Designing a nanobody against a Cupriavidus recombinase

A phenylalanine projects from a helix of the target, a recombinase from Cupriavidus, offering a broad hydrophobic ring for a binder to close around. The binder here is a nanobody, and residues are numbered sequentially along each chain. All structures and binding effects are computed, not measured.

The target, possibly a single domain of the protein: MPATHHPRATHNLAFYLSVIRLLIDGVRAGLTHAKLATLLNSSQLPSPSGSSWTSTSVKLALHKCKHPDERPSKIYQAICRLVFVGMLSREDGQVLTTRKGFGDIL

The starting nanobody: EVKLVESGGGLVQPGGSLRLSCAASGSISRPNLMGWYRQTPGKQRDLVADITSDGNTFYGDSVKGRFTISRDNTKNTVYLQMNSLKPEDTAVYYCYGVTRNLVEYWGQGTQVTVSS

The predicted pose of the binder on its target:
Amino acid sequence: MPATHHPRATHNLAFYLSVIRLLIDGVRAGLTHAKLATLLNSSQLPSPSGSSWTSTSVKLALHKCKHPDERPSKIYQAICRLVFVGMLSREDGQVLTTRKGFGDIL
Amino acid sequence: EVKLVESGGGLVQPGGSLRLSCAASGSISRPNLMGWYRQTPGKQRDLVADITSDGNTFYGDSVKGRFTISRDNTKNTVYLQMNSLKPEDTAVYYCYGVTRNLVEYWGQGTQVTVSS
Repeated sequence: MPATHHPRATHNLAFYLSVIRLLIDGVRAGLTHAKLATLLNSSQLPSPSGSSWTSTSVKLALHKCKHPDERPSKIYQAICRLVFVGMLSREDGQVLTTRKGFGDIL
Repeated sequence: EVKLVESGGGLVQPGGSLRLSCAASGSISRPNLMGWYRQTPGKQRDLVADITSDGNTFYGDSVKGRFTISRDNTKNTVYLQMNSLKPEDTAVYYCYGVTRNLVEYWGQGTQVTVSS
């Protein structure tokens, strides 16, 4: 892993990017929450709390990305940072954040 | 519309301090990311610091330990306390925000000049 001049903060972004990329790819591929949890765990990417993924925790994580108005999840917050720094396109981030039939203005 | 207005820039000697403010107006109550980047002519923008509505912070390597970002959600304002300023910190500092729909907003910038 690159460790030249990007210490812990950059490392945290790289971890979140890896998780977020797999979530996006799985959603686009139509994977079930259980298969997506298996993919994340087999890629050795634990949840932000350090636990293994379950079908339920994937479902909750995806739900929180679409409903950030409550207490925003760490994954949602990372999507915002990654889009701003250009490591994730807006279109890709919106796979996780956009509710059907509603945008930010609603 | 969201409108971001920066203030607090200026001229300061090396080792000095400045405090930048960025006030957001409009629909800033949604969960979002706010922060600062800086631009030096001929270089790519440099992410300085940001903070989420939940208080999670990020700092660029060149400013970590010297700069502190904070946020007052009741005033829709983010602050950047800049200590131990160096000539290398000279730049235009822009406030930015990212909405829940991942739309980016920028302020007009405030000049910070650290002259020896």

That phenylalanine is target F84, surrounded at the start by binder Y37, L47, Y96 and E104. Nearby, CDR2 meets target R81 and Q77, while CDR3 reaches from the target's P68 and D69 loop to a helical patch around I79 and C80. Each candidate makes substitutions in the current lead, the best nanobody so far.

The first candidate carries Y96→W at the base of CDR3, and the modelled interaction gets weaker. The tyrosine lies against target F84, whereas the tryptophan variant cannot be placed reliably on the target. The larger ring may not fit among the side chains already gathered there.

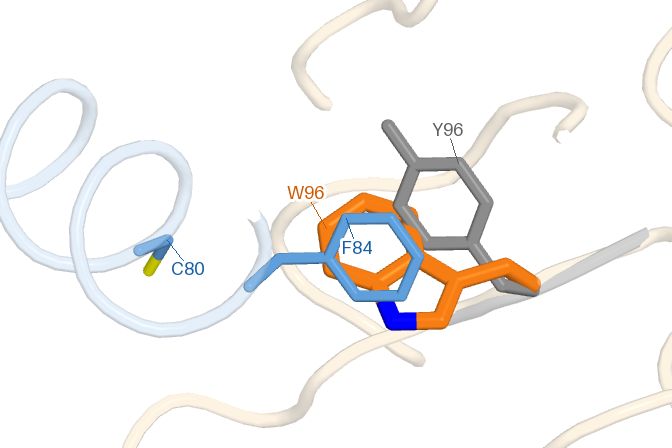
Y96→W is overlaid on the earlier pose near target C80 and F84, with the old side chain gray, the new one orange and target residues blue. Each close-up shows one of several predicted models, with close polar atoms joined by dashes; the text follows the consensus of the predictions, so the two can differ.

N56→H, in CDR2, is predicted to impair binding. The asparagine only grazes target Q77, yet with histidine the complex has no dependable arrangement. A bulkier ring at the rim could be awkward, but so slight an original contact explains little.

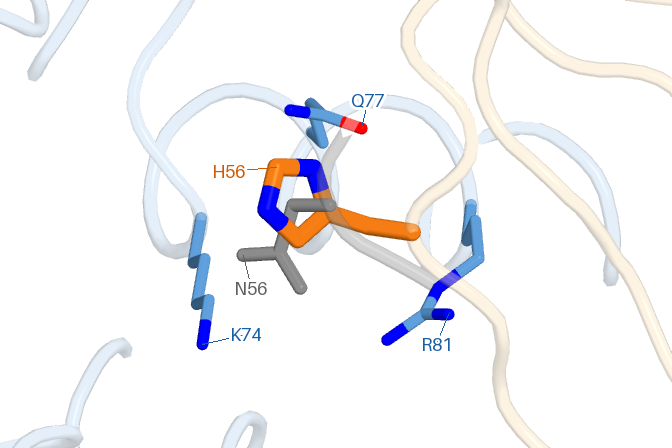
N56→H is shown with target K74, Q77 and R81.

In CDR1, N32→D is expected to enhance affinity, and this candidate becomes the current lead. The asparagine has no consistent partner, but the aspartate rests against target P68 and Y76 and hydrogen bonds to Y76. A backbone hydrogen bond between binder R100 and Y76 disappears in exchange. Because the two side chains are nearly the same size, the gain probably reflects the carboxylate being a better hydrogen bond acceptor.

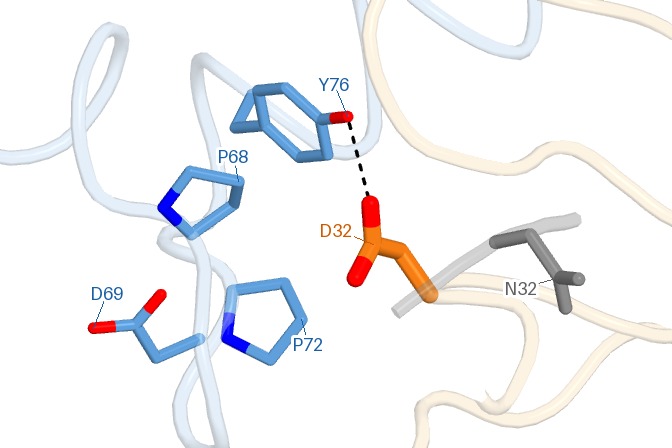
N32→D is shown with target P68, D69, P72 and Y76.

The next candidate combines S53→R, N56→S and F58→W in CDR2 with L102→F in CDR3, and is computed to be favorable. All four are carried forward. F102 keeps the leucine's contacts with target I79, C80, G93 and T97 and its backbone hydrogen bond to R90, and adds packing against V83, R90 and Q94. W58 lies on target R81 as the phenylalanine did, while R53 and S56 hardly engage the target. Elsewhere, binder L33 gains contact with target Q77, and binder N101 loses a backbone hydrogen bond to target Q94. Fuller coverage of the helical patch by F102 is a plausible reason, although no single substitution can take the credit.

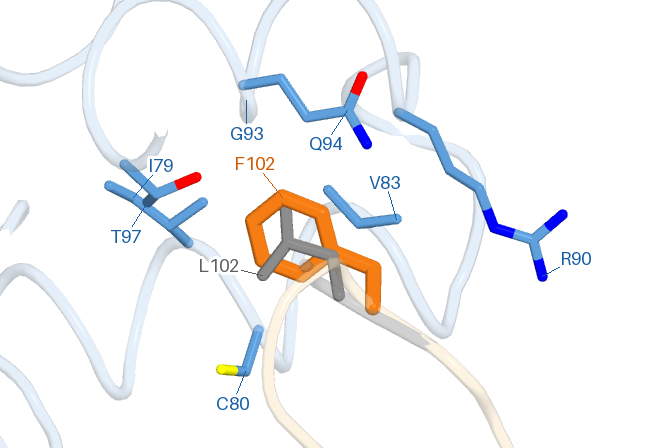
L102→F is shown among target I79, C80, V83, R90, G93, Q94 and T97.

With L33→H, D54→E, R100→L and F102→W together, the modelled interaction gets much weaker. In the current lead, L33 and F102 pack against the target's helices, while D54 and R100 form salt bridges with target R71 and D69, respectively. The variant has no trustworthy placement. Disturbing packing and charge pairing at once may be too much, but the effects cannot be separated.

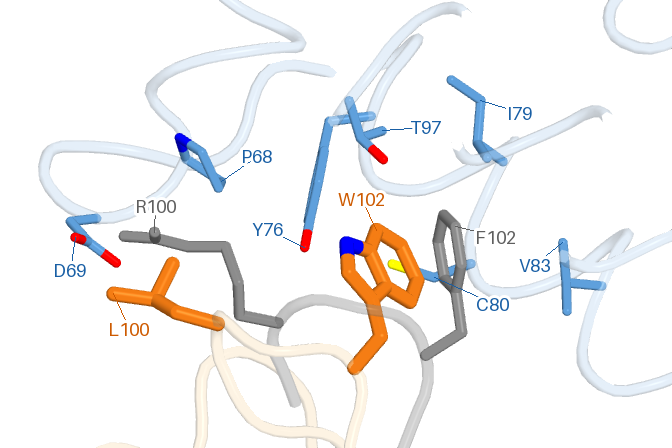
F102→W and R100→L are overlaid on the earlier pose near target P68, D69, Y76, I79, C80, V83 and T97.

L33→F, in CDR1, is expected to reduce affinity. Leucine touches target Q77, C80 and R81, whereas phenylalanine keeps Q77 and C80 but loses R81. The branched side chain seems to follow this helix surface better than a flat ring does.

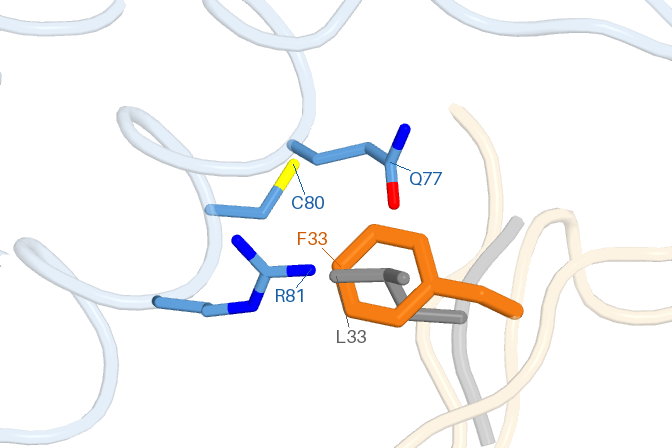
L33→F is shown against target Q77, C80 and R81.

Also in CDR1, S29→F is predicted to improve binding, and it joins the current lead. Neither side chain makes a lasting contact with the target, although binder N101 gains a backbone hydrogen bond to target R90. An indirect effect on loop conformation is possible, but contacts at position 29 do not explain the gain.

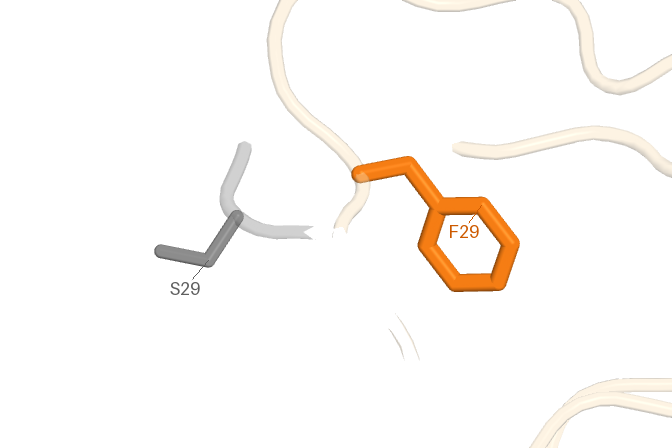
S29→F is shown with no target residue close enough to draw.

Combining D32→T, L33→F, D54→Y and S56→M is computed to be strongly unfavorable. The set replaces the aspartate that bonds to target Y76, the leucine on the helix, the aspartate beside target R71 and a peripheral serine, and no reliable complex emerges. L33→F is unfavorable alone, so it may contribute, but the larger loss suggests that the others add to it.

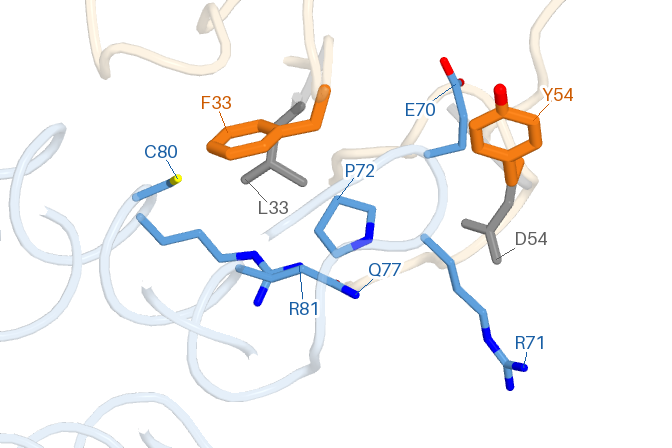
D54→Y and L33→F are overlaid on the earlier pose near target E70, R71, P72, Q77, C80 and R81.

D50→E, in CDR2, is expected to reduce affinity sharply. The aspartate forms a salt bridge with target R81, and the glutamate variant finds no convincing fit. Glutamate keeps the charge and adds just one methylene, so this pairing appears to depend on reach as well as charge.

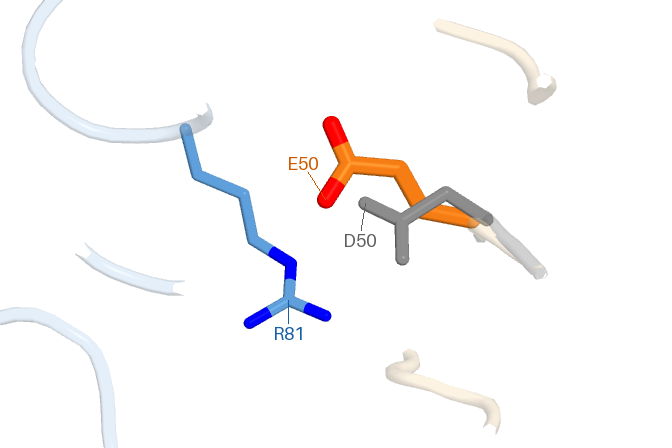
D50→E is overlaid on the earlier pose beside target R81.

T99→L, in CDR3, leaves predicted binding essentially unchanged. Neither residue engages the target steadily, and the backbone hydrogen bond between binder N101 and target R90 is lost at no evident cost. That casts doubt on this bond as the explanation for the gain with F29. The current lead keeps its threonine.

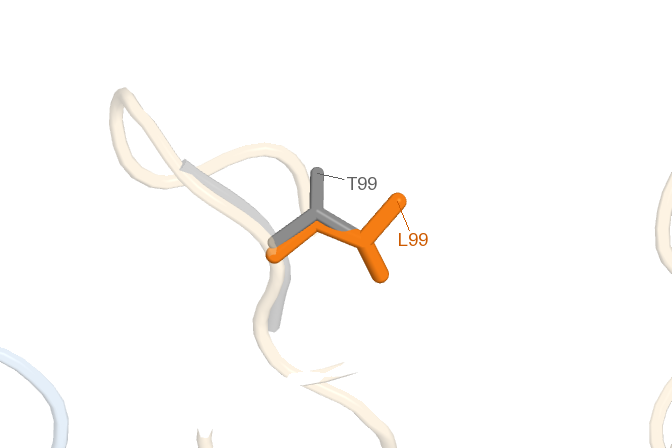
T99→L is shown with no target residue within drawing range.

With W58→Y, the modelled interaction becomes far weaker. Tyrosine still lies on target R81 and also reaches L13. Elsewhere, binder L33 loses target Q77 and binder T52 loses target P72, while binder R100 gains a salt bridge to target D69 but approaches the like charge of target R99. Tryptophan's broader ring may help seat the neighboring residues, although the local contacts hardly account for so large a loss.

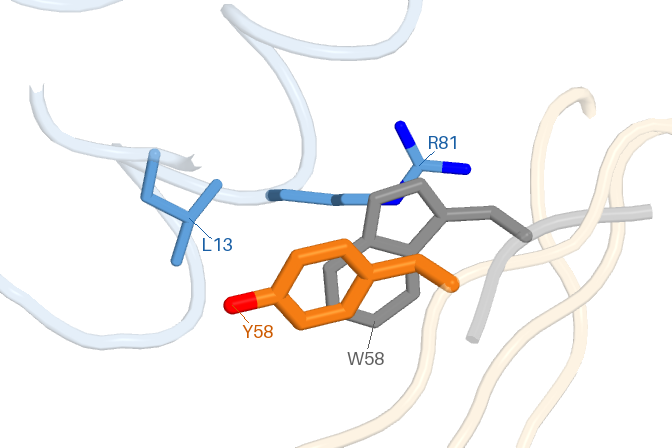
W58→Y is shown with target L13 and R81.

A candidate bearing D32→N, D50→A, R53→L and W58→L is predicted to impair binding severely. It cannot be positioned with confidence, so only the old contacts offer clues. It undoes the favorable aspartate at target Y76 and removes both the salt bridge and the aromatic ring from target R81. These seem likelier causes than losing R53, which only brushes target D69 and E70.

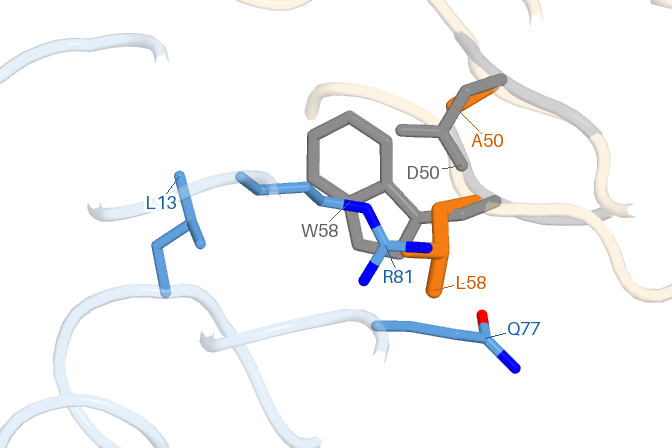
W58→L and D50→A are overlaid on the earlier pose near target L13, Q77 and R81.

W58→E is computed to be highly unfavorable. An acid might seem a natural partner for target R81, but the nanobody shifts and the glutamate pairs with target K59 instead. Binder L33 leaves target Q77 and C80, and binder R45 loses its hydrogen bond to the backbone of target F84. The new salt bridge apparently cannot make up for the disrupted seating.

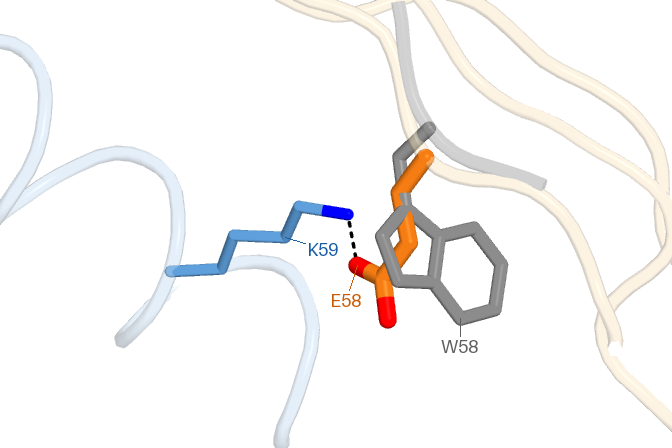
W58→E is shown beside target K59, with the old binder overlaid on the new pose.

In CDR3, R100→I makes the modelled interaction weaker. The arginine lies along target P68 and hydrogen bonds to the backbone of D69, whereas isoleucine merely skims Y76. Binder T52 also loses contact with target P72. This target loop seems to suit a long side chain with a hydrogen bond donor at its tip.

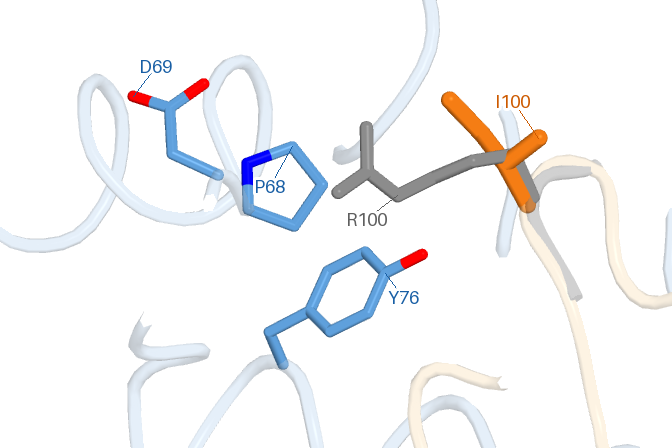
R100→I is shown with target P68, D69 and Y76.

A large drop in affinity is expected from D50→W. Tryptophan cannot form the salt bridge to target R81, and the variant has no well-defined bound position. Together with the glutamate result, this suggests a tight space suited to a short acid.

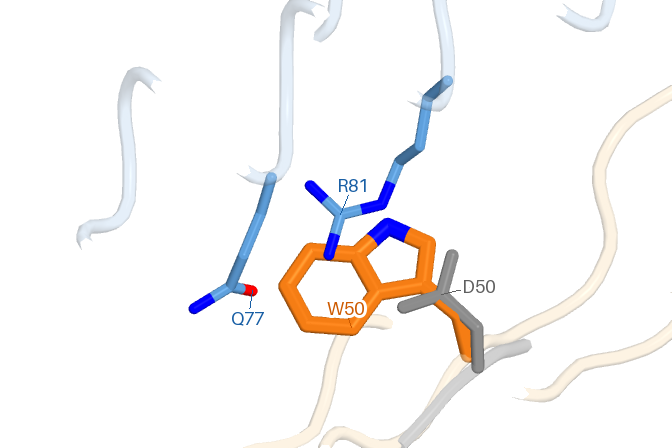
D50→W is overlaid on the earlier pose near target Q77 and R81.

R30→K, D32→S, R100→K and N101→L together are predicted to impair binding greatly. S32 and K100 lose their predecessors' holds on target Y76, P68 and D69. L101 trades the backbone hydrogen bond to target R90 for glancing contacts, and binder L33 loses target C80. Position 30 has no steady partner either way. The lost polar contacts are a reasonable explanation, though no substitution is isolated.

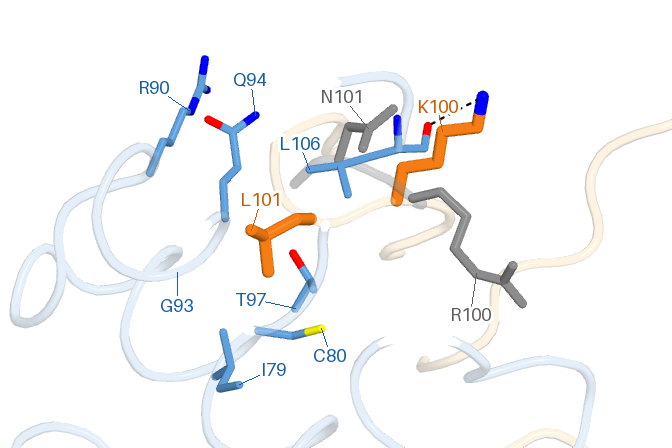
N101→L and R100→K are shown with target I79, C80, R90, G93, Q94, T97 and L106.

On its own, R30→T in CDR1 makes the modelled interaction much weaker. Neither arginine nor threonine touches the target consistently, so the contacts leave this unexplained. The arginine might support the loop's shape or contribute through longer-range electrostatics.

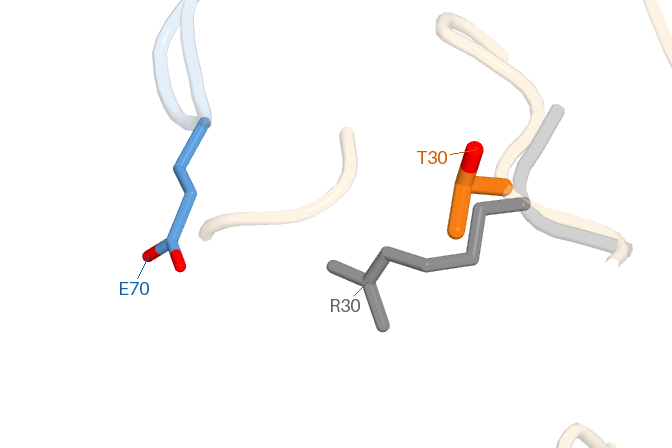
R30→T is shown with target E70.

The best design overall is the lead established by S29→F, which also carries N32→D, S53→R, N56→S, F58→W and L102→F. It is predicted to bind far better than the starting nanobody, with moderate confidence in the modelled interface.

Its sequence: EVKLVESGGGLVQPGGSLRLSCAASGSIFRPDLMGWYRQTPGKQRDLVADITRDGSTWYGDSVKGRFTISRDNTKNTVYLQMNSLKPEDTAVYYCYGVTRNFVEYWGQGTQVTVSS

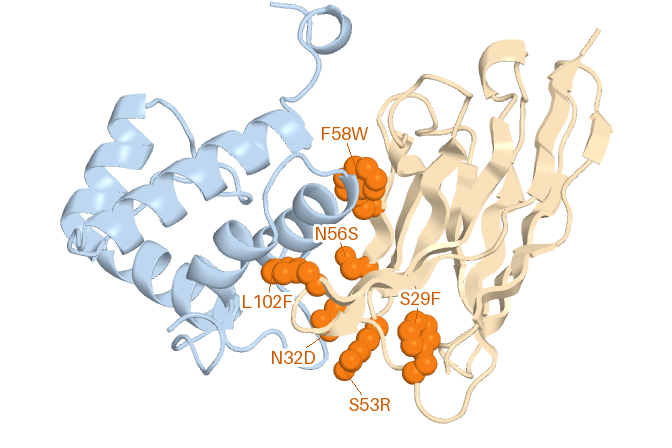
The whole final complex has the target in pale blue and the binder in pale orange, with side chains that differ from the start as orange spheres.

The predictions favor a binder that holds both F84 and R81 on the target's helix. Binder Y37, R45, L47, Y96, V98 and E104 enclose F84, though only position 96 is probed, and there tyrosine is preferred to tryptophan. Target R81 is best met by a short acid at binder position 50, tryptophan at 58 and leucine at 33.

Around this core, the predictions favor aspartate at binder position 32 to hydrogen bond with target Y76, and arginine at 100 to reach the P68 and D69 loop. Phenylalanine at 102 covers the patch around target I79 and V83, although its benefit is seen only in combination. Binder F29 and R30 are also preferred, despite having no steady contacts.

The changes to avoid, by these predictions, are extra bulk at 33, 50 or 96, histidine at 56, tyrosine or an acid in place of W58, and a short hydrophobic side chain at 100. Even a substitution that preserves charge or aromatic character can carry a large predicted cost beside target R81.